User: The target is ERCC4 domain-containing protein EP364R.
Target sequence: MYKIVVDSREQKPLWKKNLIVKKLDVGDYSIEGYENKIAIERKSLSDLFGTLGGGHKRFKKELERAESYEYFAIVIEGNYRSIRDKKFEGSFYCKMKGYVIIKILFTLHMKYKINFFMVNDRNEAKSVIKSLFNTYITLQ
Starting binder sequence: DDLEEARFWLEVFFSIYYDFKEDYDNGDISDEQIDAAKNVLSILDEDFSEELIESTGYSPERLEALEIMKEIVEELENQ

This is the structural model for those sequences.
Amino acid sequence: MYKIVVDSREQKPLWKKNLIVKKLDVGDYSIEGYENKIAIERKSLSDLFGTLGGGHKRFKKELERAESYEYFAIVIEGNYRSIRDKKFEGSFYCKMKGYVIIKILFTLHMKYKINFFMVNDRNEAKSVIKSLFNTYITLQ
Amino acid sequence: DDLEEARFWLEVFFSIYYDFKEDYDNGDISDEQIDAAKNVLSILDEDFSEELIESTGYSPERLEALEIMKEIVEELENQ
Repeated sequence: MYKIVVDSREQKPLWKKNLIVKKLDVGDYSIEGYENKIAIERKSLSDLFGTLGGGHKRFKKELERAESYEYFAIVIEGNYRSIRDKKFEGSFYCKMKGYVIIKILFTLHMKYKINFFMVNDRNEAKSVIKSLFNTYITLQ
Repeated sequence: DDLEEARFWLEVFFSIYYDFKEDYDNGDISDEQIDAAKNVLSILDEDFSEELIESTGYSPERLEALEIMKEIVEELENQ
């Protein structure tokens, strides 16, 4: 059994119980004892557009820190069509265009070997993150 | 560094440009593609000097795509 670590800056954690809260150097979620080896970043679509647009330089610094990690992935709370068409709650406030965000995401995936998963909602995000952590632990 | 950032945005630009130019040449360009072209061009123009862009290692012939896309966008917006 392992305990999930949540970054202290995550305002709405996916789990409410059995968490360790601490500052993480990479991502929003990790595993106790593996905080410098595995990390998962959770992104709403509004967060994704902000991160890849105006927040791009800060995000690249995080990716540089993640280079020494055994595993890093982004769990995106939205699907391809919602990104491409900018069809989501809060999209009015996003300056980046959906086609540009798609091209950035694929560029990051291929050039920087960043894993990502598109999920439909927070419950799916929980399931995917838990499955990734279960698999990581099994492979240790 | 600024040079690596410029290279990254140029790679994104070239990916957009490839689709944009093909669809423009076929008469099949969309408003969404025009908006995306404007978006990436704005980022490149605002964040990076012409000297920095020229320092990325892309040939002048490849970098000509920046002006080509700007000209096409202007043409399409004047119709």

Expert: All structures and outcomes here are computed predictions, not laboratory measurements.

User: True or false: compared with the starting design, E to T at position 5 of the binder changes predicted binding very little.

Expert: True. In the binder's first helix, E5 hydrogen-bonds to target H56 and rests against target K57, while the shorter threonine only grazes target H56 and K60. Binder D47 picks up a hydrogen bond to H56, which may compensate. The starting design remains the running best.

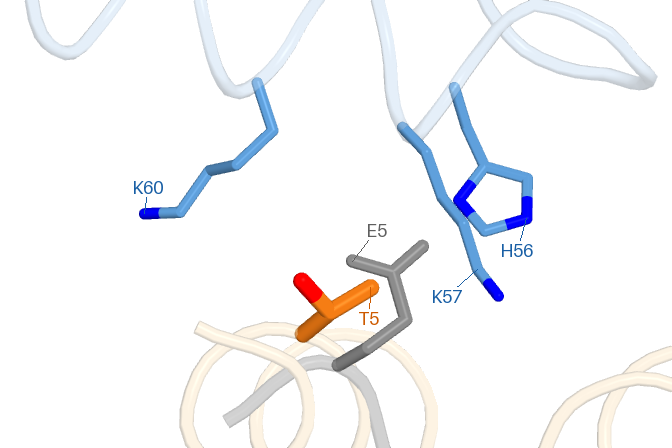
E to T at binder position 5 near target H56, K57 and K60, with the old side chain gray, the new one orange and target residues blue. Throughout, dashed lines are the polar contacts of just the one model drawn; a bond that most other predictions lack is treated as absent in the text.

User: Does V to S at position 12 push the predicted affinity up or down?

Expert: Down, by a lot. Binder V12 sits against target I104, and the serine variant has no reliably modelled placement. Putting a small polar group against that hydrophobic side chain probably removes important packing. The valine stays.

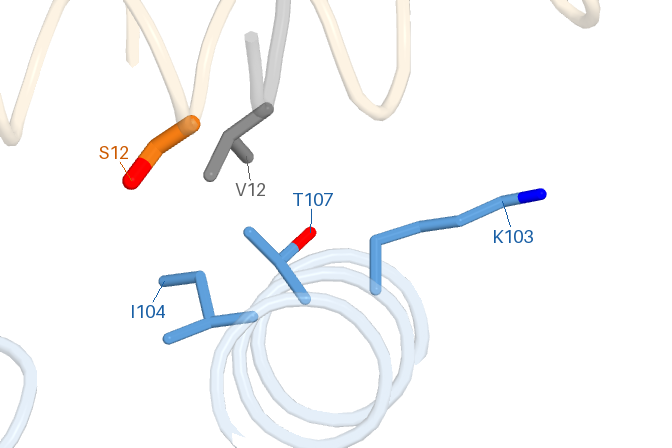
V to S at binder position 12, with target K103, I104 and T107.

User: Relative to the running best, is the variant with F to N at position 8 a tighter or a looser binder?

Expert: Much looser, the predictions say. Binder F8 nestles among target H56, I104, T107, L108 and Y112. With asparagine, the binding arrangement becomes uncertain. A small amide is presumably a poor substitute for a broad ring on this largely nonpolar patch, so F8 is retained.

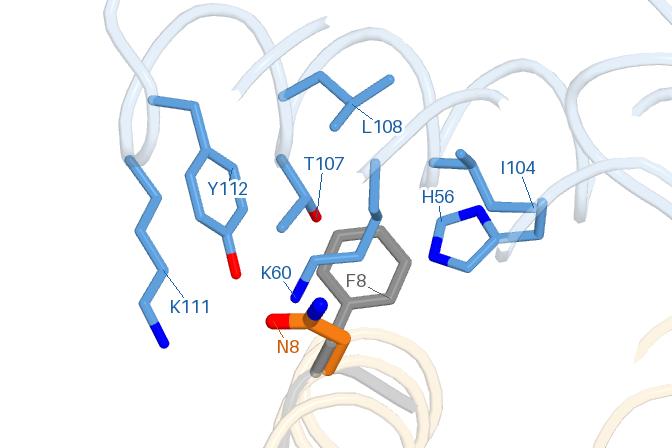
F to N at binder position 8, overlaid on the earlier design's pose, with target H56, K60, I104, T107, L108, K111 and Y112.

User: With A to M at position 36, does the binder hold on to the target more tightly?

Expert: Seemingly not; its predicted grip loosens sharply. A36, in the binder's second helix, lies against target Y99. The methionine variant yields no dependable pose, so the cause is an inference: there may be room for a methyl group but not a long side chain. The alanine stays.

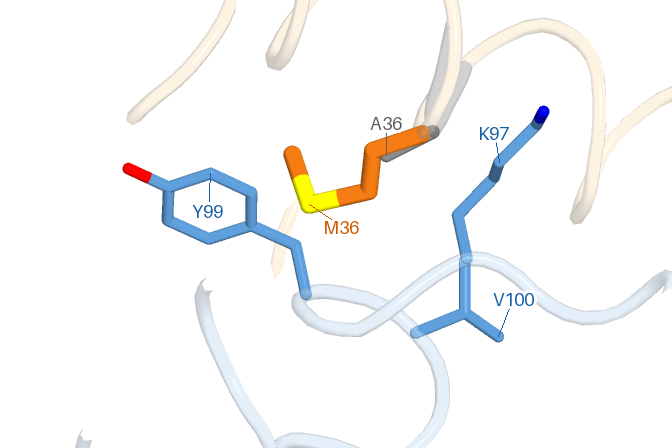
A to M at binder position 36, overlaid on the earlier design's pose, with target K97, Y99 and V100.

User: Would I to W at position 16 help or hurt the interaction?

Expert: Hurt, according to the predictions. Binder I16 fits against target V100 and K103. Tryptophan is also hydrophobic, but its rigid double ring may be too bulky here, though the variant's placement is too uncertain to confirm that. The mutation is dropped.

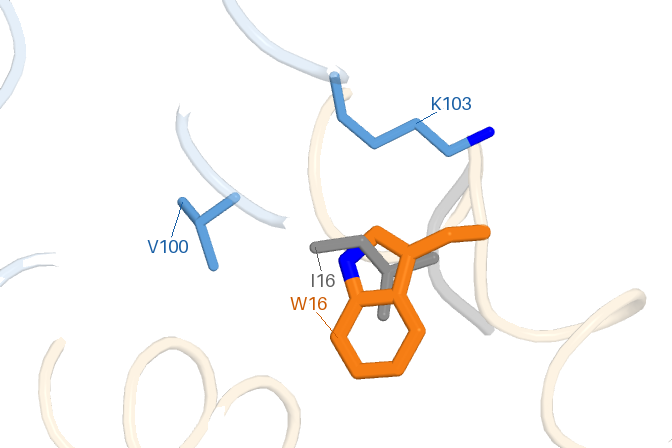
I to W at binder position 16, with target V100 and K103.

User: Could E to Q at position 11 boost binding?

Expert: No, predicted binding stays about level. Binder E11 leans on target K111 and forms a salt bridge with it. Glutamine gives up the charge but hydrogen-bonds to the same lysine, which appears to suffice. The starting design is still the running best.

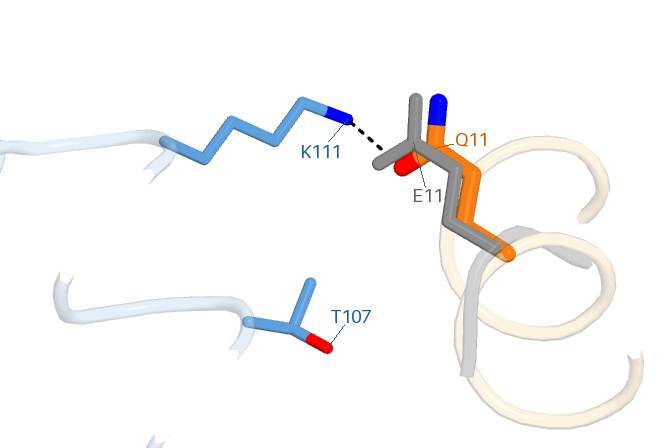
E to Q at binder position 11, with target T107 and K111.

User: True or false: combining E to D at position 4, E to R at position 11 and V to M at position 12 changes binding very little.

Expert: False; predicted binding deteriorates. Binder R11 loses the salt bridge and brings positive charge toward target K111. Binder M12 reaches beyond target I104 to K103 and T107, but binder F8 loses its packing against target T107 and L108. Position 4 goes from brushing target K60 to having no lasting contact. Repulsion or crowding could be responsible, but the mutations cannot be judged separately, and none is kept.

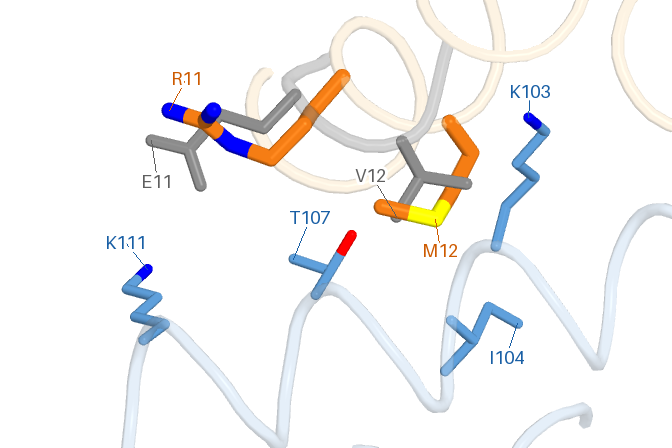
V to M at binder position 12 and E to R at position 11, with target K103, I104, T107 and K111.

User: I'd welcome your opinion on whether N to Q at position 39 pushes affinity up or down.

Expert: Up, as modelled. N39, in the binder's second helix, hydrogen-bonds to the backbone of target K97 and touches K97 and V100. The longer glutamine bonds to the backbone of both K95 and K97 in that target loop and lies against M96 and K97. Its extra reach seems to outweigh losing the V100 contact and the packing of binder W9 and I43 against M96. This variant becomes the running best.

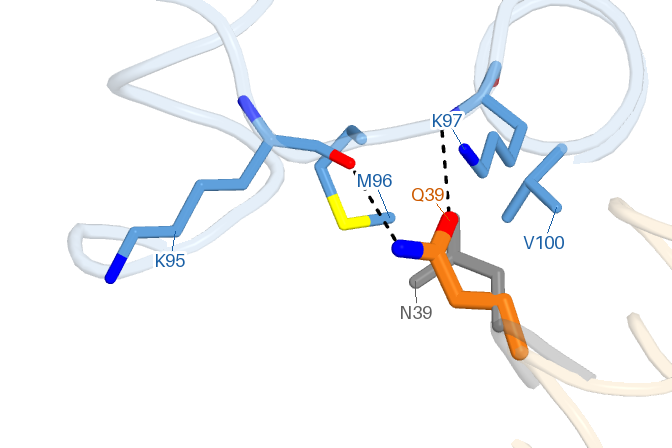
N to Q at binder position 39, with target K95, M96, K97 and V100.

User: On this new running best, does E to Q at position 11 give a tighter or a looser binder?

Expert: Neither; predicted affinity roughly matches the running best. A hydrogen bond again replaces the salt bridge to target K111, suggesting that a neutral polar partner can serve this lysine. The binder keeps E11.

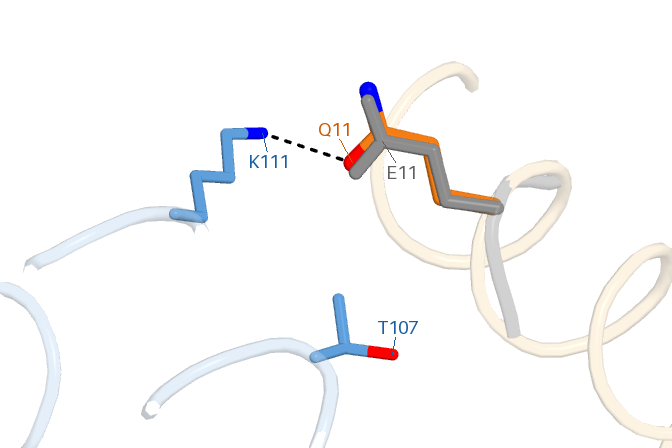
E to Q at binder position 11, shown with target T107 and K111.

User: Does a variant with F to H at position 8, E to H at position 32 and D to N at position 35 hold on more tightly?

Expert: Seemingly not; its predicted grip stays similar. Binder H8 gives up phenylalanine's contacts with target I104, T107 and L108, instead touching target H56 and hydrogen-bonding to K60. Binder H32 keeps glutamate's contact with target Y99, adds R84 and hydrogen-bonds to D85. Binder N35 only skims target K97, where aspartate rests against it. Gains may offset losses, so this does not show that H8 is harmless alone. The running best is unchanged.

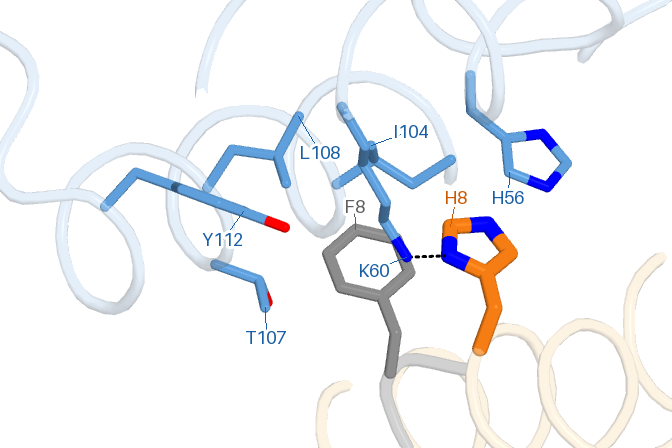
F to H at binder position 8, with target H56, K60, I104, T107, L108 and Y112.

User: Would E to I at position 4, S to A at position 30 and D to T at position 35 together help or hurt?

Expert: Hurt, by prediction. Binder I4 removes a negative charge close to target E64 but makes no stable contact. A30, in a binder loop, loses serine's faint touch on target Y99. Binder T35 largely lets go of target K97, yet so does N35 in the previous variant, which holds level. The contacts do not clearly explain the decline, and the set is discarded.

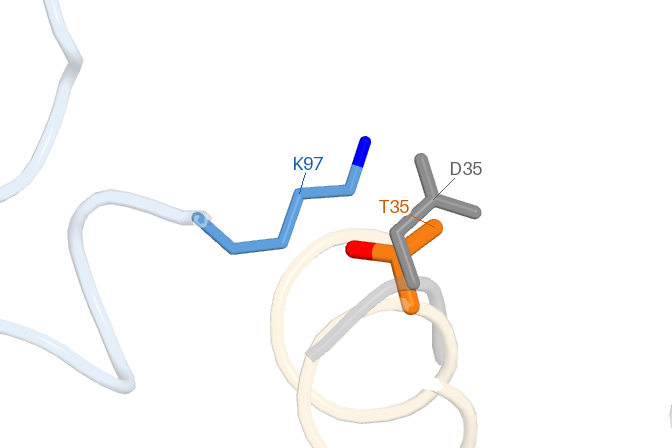
D to T at binder position 35, with target K97.

User: Could Q to L at position 33 strengthen binding?

Expert: Yes, it is predicted to boost binding. Both residues sit against target Y99 from the binder's second helix, so the partner is unchanged. Leucine's nonpolar side chain plausibly suits the aromatic ring better than glutamine's amide does. L33 joins Q39 in the running best.

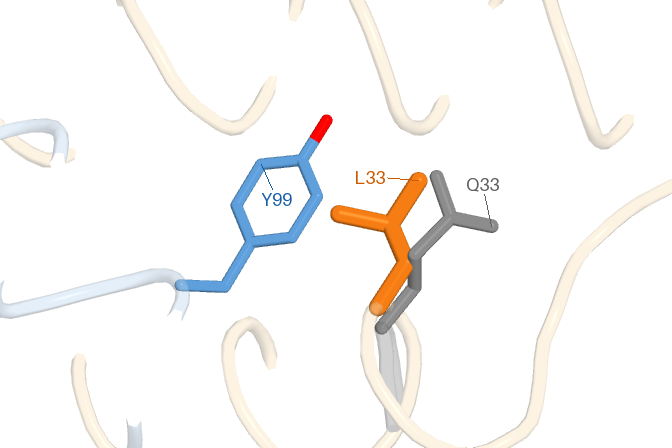
Q to L at binder position 33, with target Y99.

User: True or false: combining E to D at position 11, I to K at position 34 and L to I at position 66 changes binding very little.

Expert: False; predicted binding improves. Binder D11 keeps the salt bridge to target K111 with a shorter side chain. Positions 34 and 66, in the binder's second and fourth helices, have no lasting target contact before or after. Elsewhere, binder F8 trades target H56 for Y112, binder S15 gains a hydrogen bond to target K103, and binder E5 leaves target K57. The first helix may be seated differently, but no single mutation can take the credit. All three enter the running best.

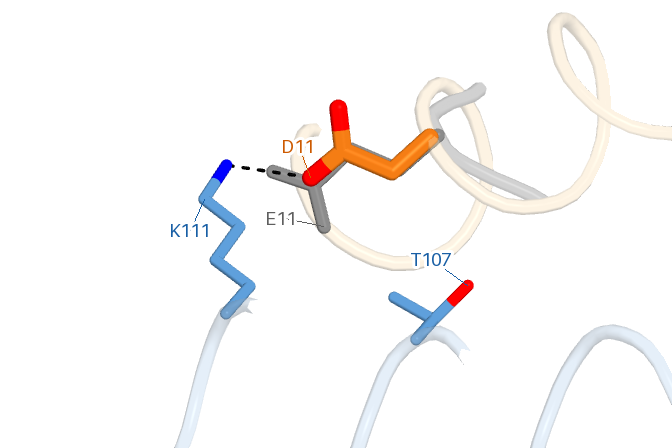
E to D at binder position 11, with target T107 and K111.

User: What about D to A at position 11: does affinity go up or down?

Expert: Down, in the predictions. Alanine cannot form aspartate's salt bridge to target K111 and only brushes target T107. Given how glutamine fares here, the likely problem is losing a polar partner for the lysine, more than losing the charge itself. D11 stays.

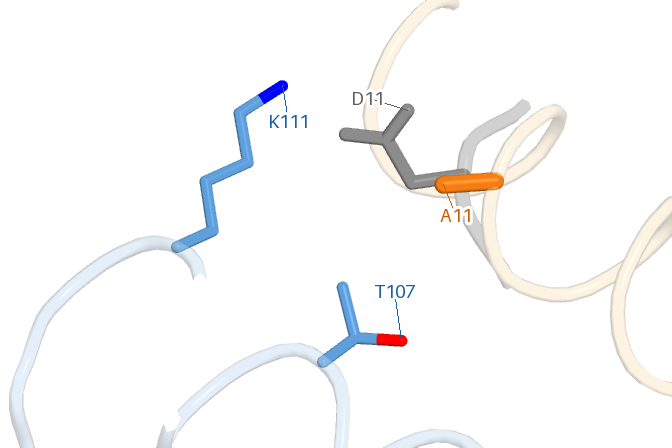
D to A at binder position 11, with target T107 and K111.

User: Is the variant with F to V at position 8 tighter or looser than the running best?

Expert: Looser, as computed. Binder F8 spans target I104, T107, L108 and Y112, whereas valine reaches only Y112. Binder E5 also loses a salt bridge to target K60, and new contacts from binder E4 to Y112 apparently do not compensate. Hydrophobicity without enough size seems insufficient, so F8 remains.

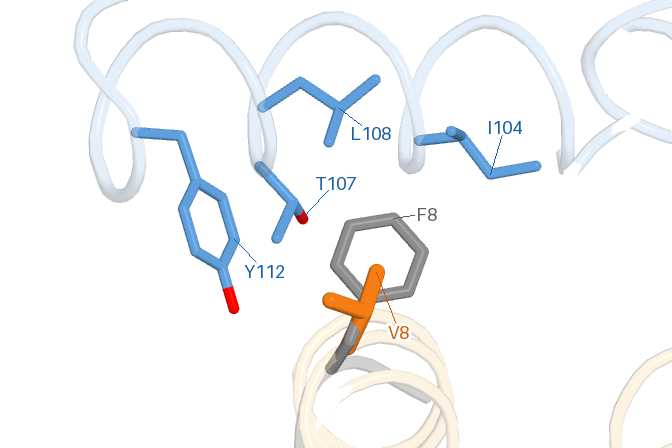
F to V at binder position 8, with target I104, T107, L108 and Y112.

User: With W to F at position 9, does the binder hold on more tightly?

Expert: Seemingly not; the predicted grip is about the same. Binder W9 lies against target V100 and I104, while phenylalanine touches target H56 and I104. Either ring covers I104, which may be why the swap is tolerated. The running best keeps W9.

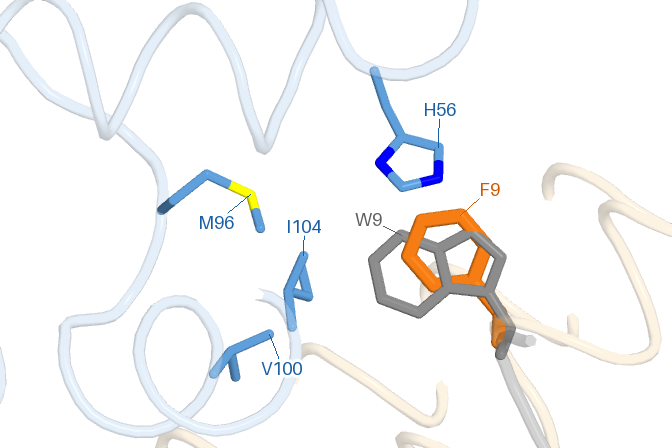
W to F at binder position 9, with target H56, M96, V100 and I104.

User: Which design is best overall, and what does this target want from a binder?

Expert: The best design carries E to D at position 11, Q to L at 33, I to K at 34, N to Q at 39 and L to I at 66. It is predicted to bind far better than the start, with a confidently modelled interface.

Final binder sequence: DDLEEARFWLDVFFSIYYDFKEDYDNGDISDELKDAAKQVLSILDEDFSEELIESTGYSPERLEAIEIMKEIVEELENQ

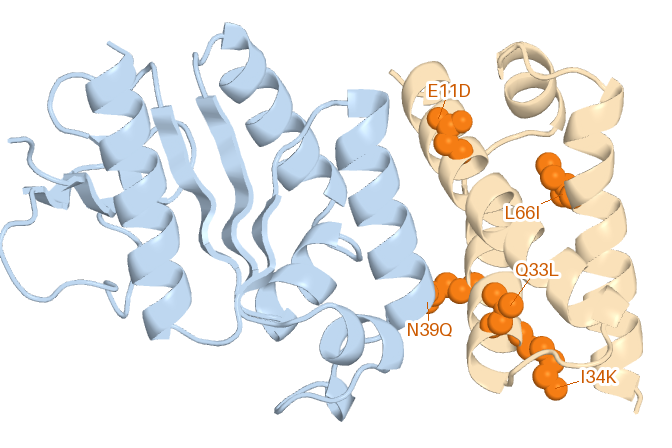
The whole final complex, with the target pale blue, the binder pale orange and side chains that differ from the start as orange spheres.

The predictions favor a first binder helix that covers the target's nonpolar patch: a broad ring at position 8 against I104, T107, L108 and Y112, an aromatic residue at 9 and valine at 12 against I104, and isoleucine at 16 against V100 and K103. At the edge, position 11 needs an acid or another hydrogen-bonding partner for target K111. Binder S15 and D19 engage target K103, while E5 bonds to target H56 and K60 but appears replaceable.

In the second helix, the predictions favor leucine at 33 and a small residue at 36 against target Y99, and glutamine at 39 to reach the backbone of target K95 and K97. They argue against asparagine or valine at 8, serine at 12, alanine at 11, and added bulk at 16 or 36.